The target is a TNT domain-containing protein from Listeria fleischmannii.

Target sequence: MQKGIMEPNNGVIIGTEKIIALQRGETFGRIGSNYGKFVAPRGTNSDKLSLASGTDTSIYKEYVVVREIPKVEVADVAPWFDKPGGGKQMLLPQSIDDLLQAGYIREIKK

Starting minibinder sequence: DRALKRAMIRTLDQQGHEQTKEYFKAVMKKYNLTKEELAVLFFEAVLTEGGSSPKAIEHYAKRFKKVLKEIQ

Co-folded model of the target and the binder:
Amino acid sequence: MQKGIMEPNNGVIIGTEKIIALQRGETFGRIGSNYGKFVAPRGTNSDKLSLASGTDTSIYKEYVVVREIPKVEVADVAPWFDKPGGGKQMLLPQSIDDLLQAGYIREIKK
Amino acid sequence: DRALKRAMIRTLDQQGHEQTKEYFKAVMKKYNLTKEELAVLFFEAVLTEGGSSPKAIEHYAKRFKKVLKEIQ
């Protein structure tokens, strides 16, 4: 077995879980395709998200909330893959693509 | 159970290929799963944790299939 892979605690630090609504004007970043639901505050370092070395982080986009998004599950990321974790992870109720189509979020252009 | 399913999908969504492969191998070992049983668990996880659209399901399935072929 690889170091840091054994028995993850669902990837989050126990006791940090909560459900919030993201308010209009709040922002977040997404590493990966628009078909995923896992996001983090803008600029969260990949080490704080316990992303292993060699993970492709080149697909990264930022979004602003246009309409309140309820039932967002938030937790702190557990140490994993020899990374410290401790960053905030947010699980959206729908994918980025779905939220864009429904008008809940808008991409922040650079 | 849901925690495991979420971790599987998050790993497939966010981690690199080799780390995802090693994680799924560890899951099989911990729960004494065959590859077929892992696949059933994975598709249950996709339907509950991964995404709501056919494209999201296809995206995760493609990645999972590639990983599964390299296990064992």

Nothing here is measured in a lab: every structure and every outcome is a computer prediction.

Compared with the starting design, is the binder's A7H/T11V mutant predicted to bind the target better?

Yes, predicted binding improves, and this becomes the best design so far. Both positions lie in the binder's first helix. A7 rests only against target N10, whereas the larger H7 also reaches target G11 and W80. T11 merely grazes target W80, but V11, with a methyl in place of the hydroxyl, sits against it. Better coverage of that tryptophan probably explains the gain, though neither mutation is tested alone.

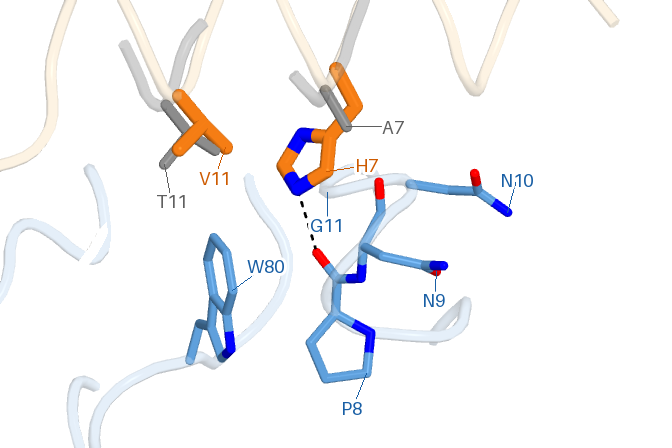
A7H/T11V near target N10, G11 and W80, with old side chains in gray, new ones in orange and target residues in blue. Throughout, dashed lines are the polar contacts of just the one model drawn; only those that persist from model to model count as bonds in the text.

Is H7A/Q15G/G50Q expected to harm or help the complex, relative to the best design so far?

It is predicted to harm it, and is dropped. A7 gives up the contacts with target G11 and W80. In the loop after the first helix, Q15 hydrogen bonds to the backbone of target S50 and A52 and lies against target L51 and F81; glycine, with no side chain, only brushes target T55. Q50, in a later loop, adds little. The losses at positions 7 and 15 are the likely causes.

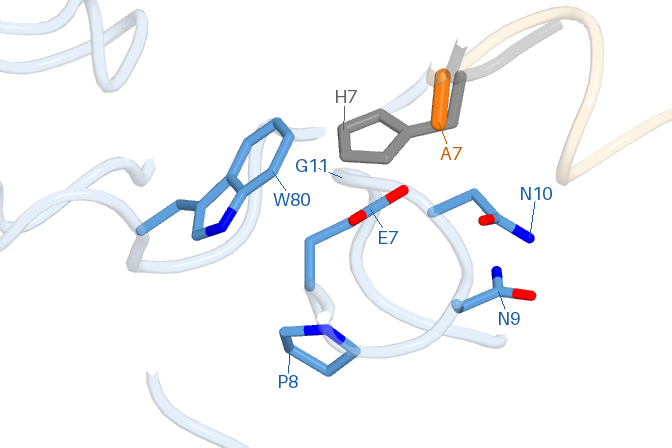
H7A beside target N10, G11 and W80.

How does R2A/Q15I/Y31F rate against the best design so far: does it help, hurt or make no difference?

It hurts predicted binding badly and is discarded. The mutant cannot be placed reliably on the target, so only the old contacts offer clues. Alanine cannot keep the salt bridge from R2, in the first helix, to target E73, and isoleucine lacks the amide that suits Q15 to the target's backbone. Y31, in the second helix, has no lasting contact to lose.

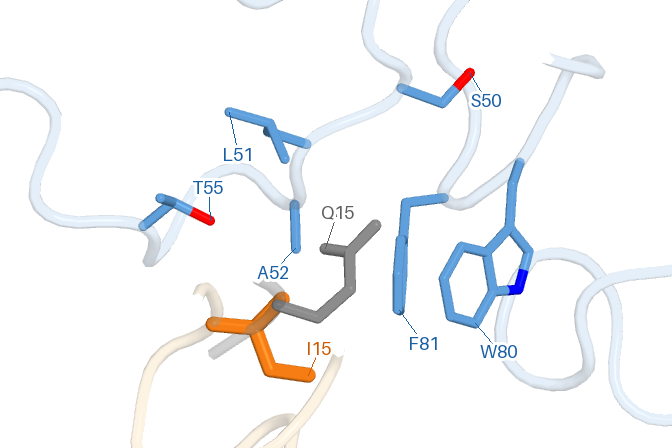
Q15I with target S50, L51, A52, T55 and F81.

Does V11F/G16A/Y60T improve predicted binding over the best design so far?

No, modelled binding is on a par, and the mutations are not kept. F11 reaches target F81 as well as W80. In the loop, A16 nestles against target G54 and T55 and makes a backbone hydrogen bond to the latter. In the fourth helix, T60 loses the tyrosine's faint contact with target Y35, G36 and K37. Gains and losses may cancel, or each may matter little; added contacts do not guarantee a better design.

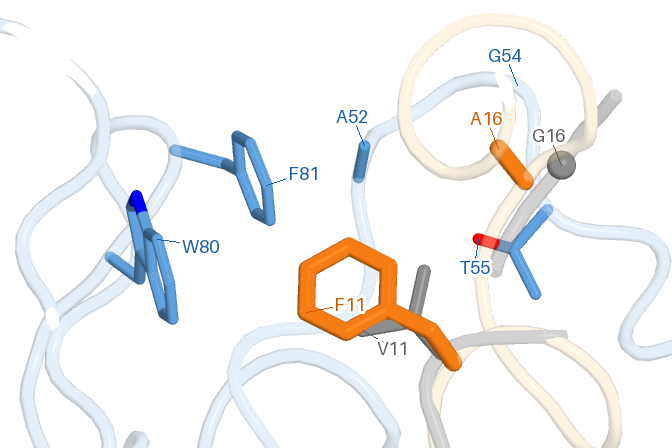
G16A and V11F with target G54, T55, W80 and F81.

Is R6L/K30Q/G51P/Y60F harmful or helpful to the modelled complex?

Helpful, and this mutant becomes the best design so far. In the first helix, L6 gives up a salt bridge to target E73 but stays against target F38 and L91, a greasy pair well suited to leucine. F60 settles onto target Y35 and G36, which the tyrosine only skims. Q30 in the second helix and P51 in a loop touch the target lightly. Elsewhere, Q14 gains a hydrogen bond to the backbone of target F38, and Q15 and G16 gain hydrogen bonds to target T55. The credit belongs to the mutations as a group.

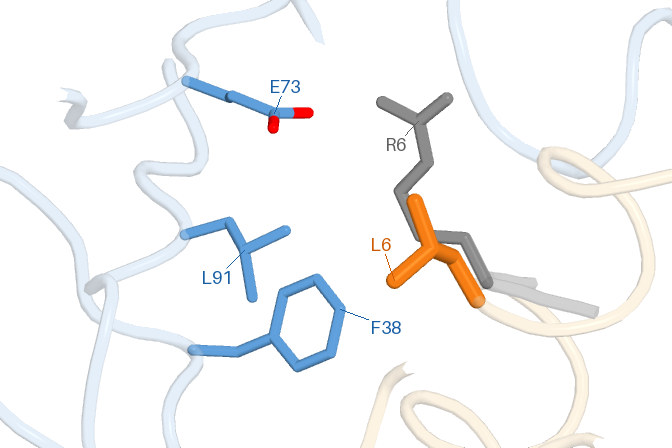
R6L next to target F38, E73 and L91.

Would you rate L6R/Q30R/V67I as helping, hurting or neutral?

It hurts in the prediction, so the best design so far stands. R6 regains the salt bridge with target E73, R30 loses a light touch on target M6, and position 67 in the fourth helix stays out of contact. Binder E49 now lies near the like-charged target E73, while Q14 and Q15 lose their hydrogen bonds to target F38 and T55. The restored salt bridge apparently cannot make up for these changes.

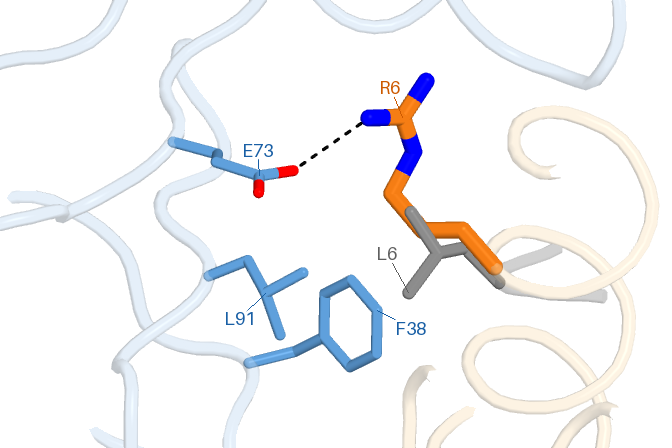
L6R next to target F38, E73 and L91.

Set beside the best design so far, is D13K/Q14M expected to bind more strongly?

No, predicted binding falls sharply, with no dependable bound arrangement, and the pair is rejected. Both residues sit at the end of the first helix. D13 forms a salt bridge with target R30, so lysine would bring like charges together. Q14 hydrogen bonds to the backbone of target I31 and F38, which methionine's nonpolar side chain cannot reproduce. Either change could be responsible.

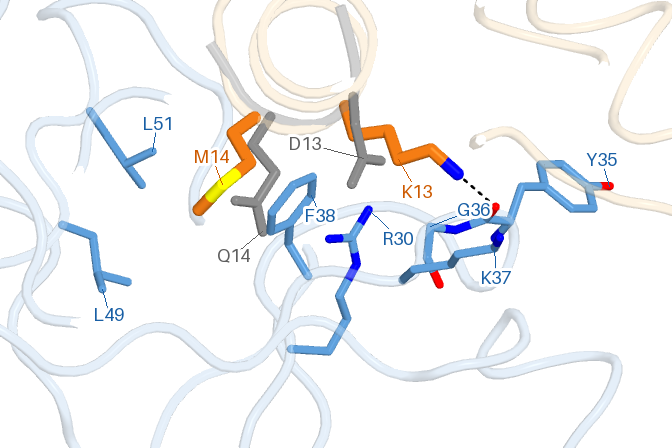
Q14M and D13K with target R30, F38, L49 and L51.

Does R10H/H59V do the complex harm or good?

Harm, according to the prediction, and it is left behind. In the first helix, H10 keeps arginine's contact with target F38 and its hydrogen bond to target Q89, but loses the one to the backbone of target L49, probably because it is shorter. In the fourth helix, V59 still meets target Y35 but cannot hydrogen bond to target S33 as histidine does. Binder Q14, Q15 and G16 also lose hydrogen bonds, suggesting a wider loosening.

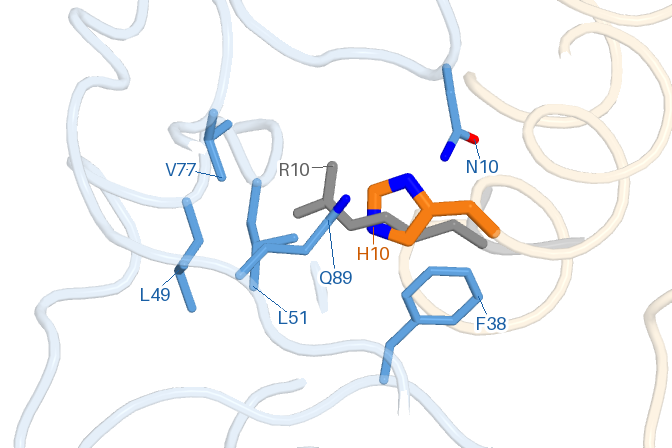
R10H among target F38, L49, V77 and Q89.

What is your call on A3S/L4Q/G16L: helps, hurts or neutral?

It hurts modelled binding and is not carried forward. Early in the first helix, S3 and Q4 both stay against target N10, and S3 adds a hydrogen bond to it. L16 spreads over target A52, G54 and T55, but the hydrogen bonds to target T55 from Q15 and from the backbone at position 16 disappear. Since A16 allows both, leucine may be too bulky for this loop.

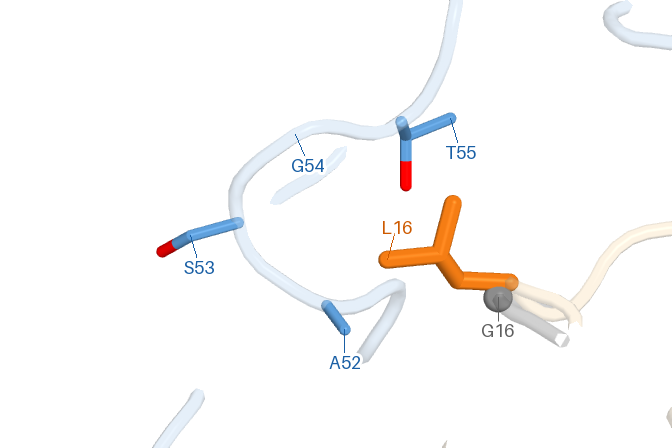
G16L beside target A52, G54 and T55.

Is predicted binding better for Q19Y/A56V than for the best design so far?

No, it declines steeply, and both mutations are dropped. Locally, little looks amiss: Y19 in the second helix keeps glutamine's contacts with target A52 and F81 and adds target I5, while V56 in the fourth helix meets target Y35 as alanine does. However, H7 and V11 both come away from target W80, and H7 also leaves target G11. The larger side chains may shift the binder off that patch.

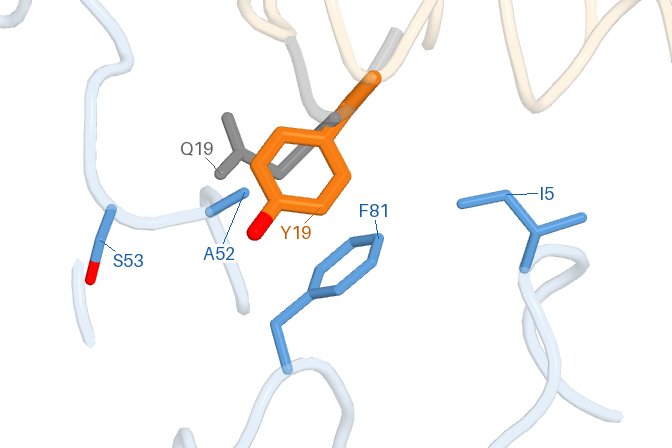
Q19Y with target I5, A52 and F81.

Should M28A/L41E/F43E prove harmful or helpful to the complex?

Helpful, by the prediction, making this the best design so far. Position 28 is in the second helix, and positions 41 and 43 are in the third. None holds a lasting contact with the target before or after, so the contacts do not explain the gain. Replacing these hydrophobic side chains might affect the binder's own fold or surface, but that is conjecture.

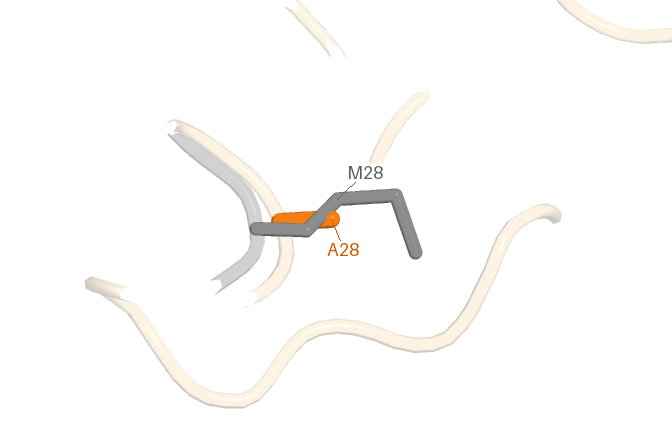
M28A, with no target residue close enough to be drawn.

Does L6M/Q14R/E22F help, hurt or leave predicted binding unchanged?

It hurts greatly and is set aside. M6 keeps the contacts with target F38 and L91 and adds target N10, while position 22 in the second helix remains marginal. R14 leans on target F38, but forfeits glutamine's hydrogen bonds to the target backbone and brings a positive charge near target R30. That seems the likeliest problem, and it comes with H7 leaving target W80 and the loop losing its hydrogen bonds to target T55.

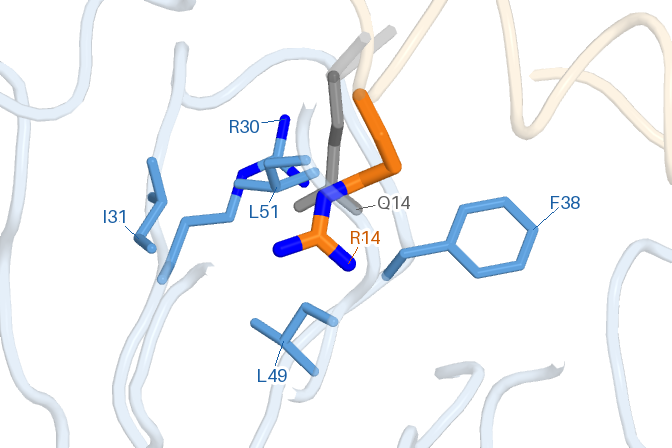
Q14R near target R30, I31 and F38.

Compared with the best design so far, does L12I/K55E/A56G/K65E have improved binding in the prediction?

No, computed binding is far poorer, and nothing is kept. Positions 12 and 65 have no stable target contact in either form. In the fourth helix, E55 lies against target Y35 as lysine does, but G56 hardly reaches that ring without alanine's methyl, and glycine may also weaken the helix. New polar contacts appear elsewhere, yet L6 and Q14 lose interactions with target F38. No single cause stands out.

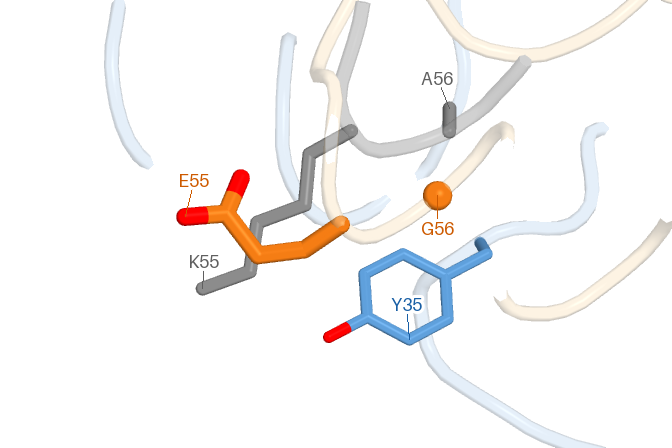
K55E and A56G beside target Y35.

Is D13I/Q15F/F60T a help or a harm to the modelled complex?

A severe harm: no trustworthy binding position emerges, and the mutant is rejected. Isoleucine removes the charge that pairs D13 with target R30. Phenylalanine cannot supply Q15's hydrogen bonds to target S50, A52 and T55, and T60 removes the ring resting on target Y35. Because T60 also appears in the earlier neutral mutant, positions 13 and 15 are the stronger suspects.

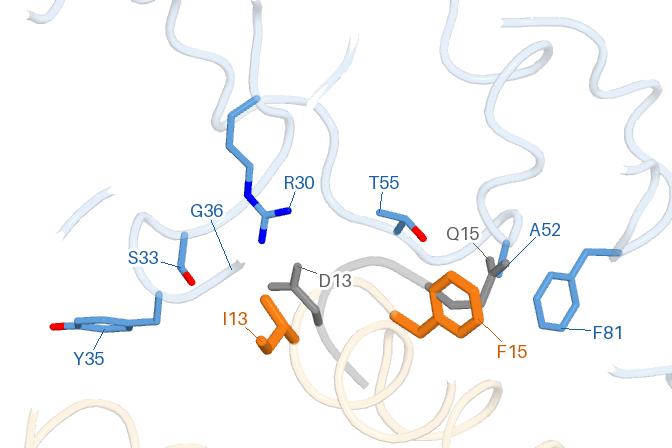
Q15F and D13I with target R30, A52, T55 and F81.

How would you rate R10M/A26L/G50A: helpful, hurtful or neutral?

It hurts predicted binding by a wide margin and is discarded. M10 still lies against target F38 but loses arginine's hydrogen bonds to target Q89 and the backbone of target L49. In the second helix, L26 makes less contact with target I5 than alanine does, and in the loop, A50 loses glycine's backbone hydrogen bond to target K37. Together with the histidine mutant, this suggests that position 10 needs both reach and hydrogen bond donors.

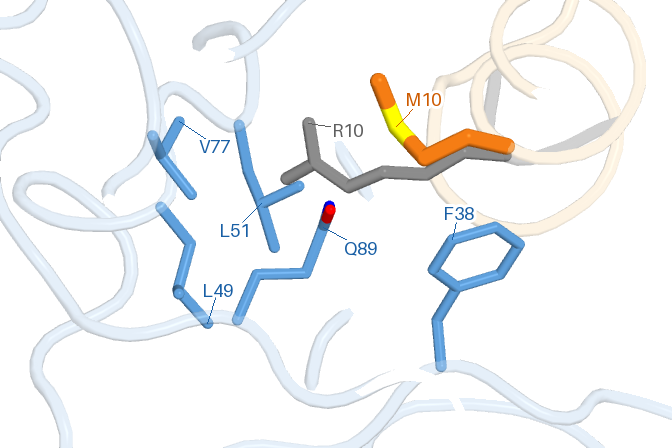
R10M among target F38, L49 and Q89.

Is Q30N/P51N predicted to bind better than the best design so far?

No, expected binding declines, so Q30 and P51 stay. In the best design so far, Q30 rests against target M6 and P51 against target K37. N30, shorter by a methylene, loses its contact, and N51 only skims target Y35, K37 and S95. Looser packing, perhaps with a more flexible loop once proline is gone, could account for the decline.

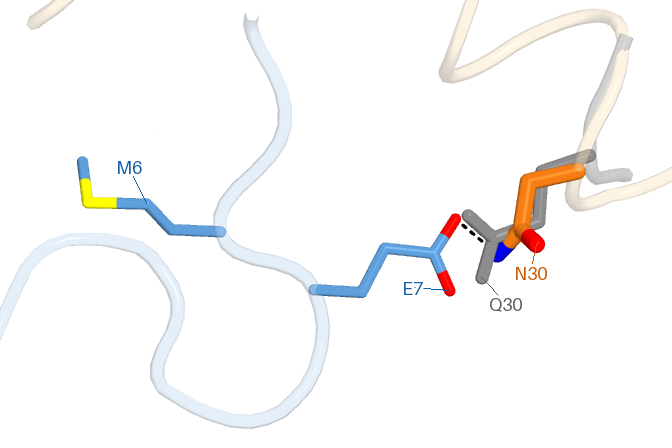
Q30N near target M6 and E7.

Would D13R/Q19I/H59T be harmful or helpful to the complex?

Very harmful in the prediction, which finds no reliable way to seat the binder, and the mutant is dropped. R13 would face target R30 with a like charge in place of a salt bridge. The other mutations put branched side chains where Q19 meets target A52 and F81 and where H59 meets target Y35. Every mutant that replaces D13 fares this badly, which points to the salt bridge, although D13 is never changed alone.

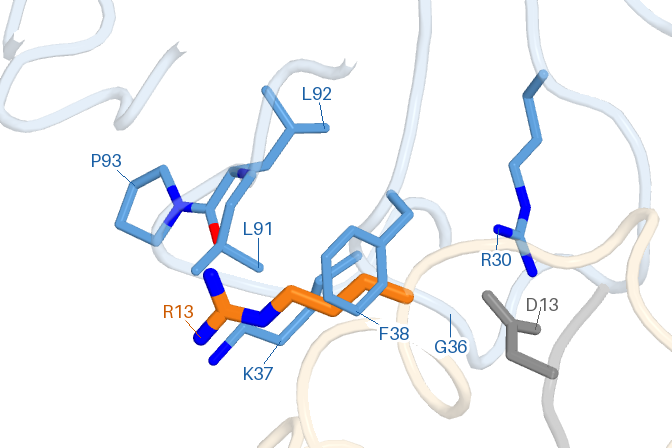
D13R laid onto the earlier design's pose, with target R30, K37, F38 and L91.

The best design overall carries R6L/A7H/T11V/M28A/K30Q/L41E/F43E/G51P/Y60F. It is predicted to bind far better than the starting design, and its interface is modelled with confidence.

Final sequence: DRALKLHMIRVLDQQGHEQTKEYFKAVAKQYNLTKEELAVEFEEAVLTEGPSSPKAIEHFAKRFKKVLKEIQ

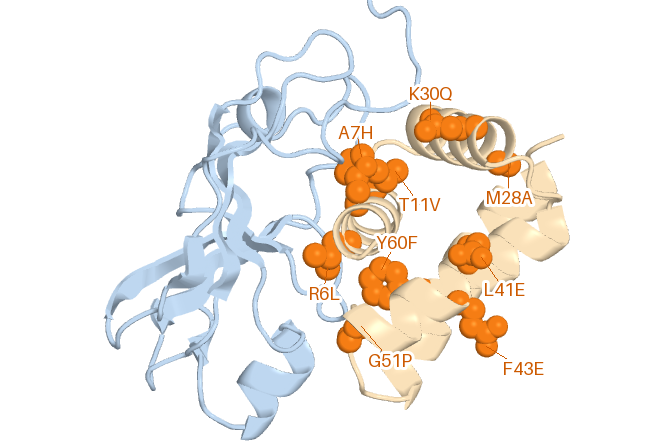
The whole final complex, with the target in pale blue, the binder in pale orange and side chains that differ from the start as orange spheres.

Against this target, the predictions favor a polar core on the binder's first helix and the following loop. Acidic D13 pairs with target R30, long R10 hydrogen bonds to target L49 and Q89, and the amides of Q14 and Q15 engage the target's backbone. A small residue at position 16 appears to preserve the hydrogen bonds to target T55.

Around that core, they favor snug packing: leucine at position 6 against target F38 and L91, histidine at 7 and a nonpolar residue at 11 against target W80, and glutamine at 19 against target A52 and F81. Binder Y23, A26, V27 and Q30 cover target I5 and M6, the G50 and P51 loop meets target K37, and binder K55, A56, H59 and F60 surround target Y35.

The predictions disfavor positive charge at positions 13 and 14, nonpolar replacements at 10, 13, 14 and 15, bulky residues at 16 and 19, and either enlarging or removing the side chain of A56. Because the mutations always come in groups, each of these preferences is an inference, best supported where several mutants agree.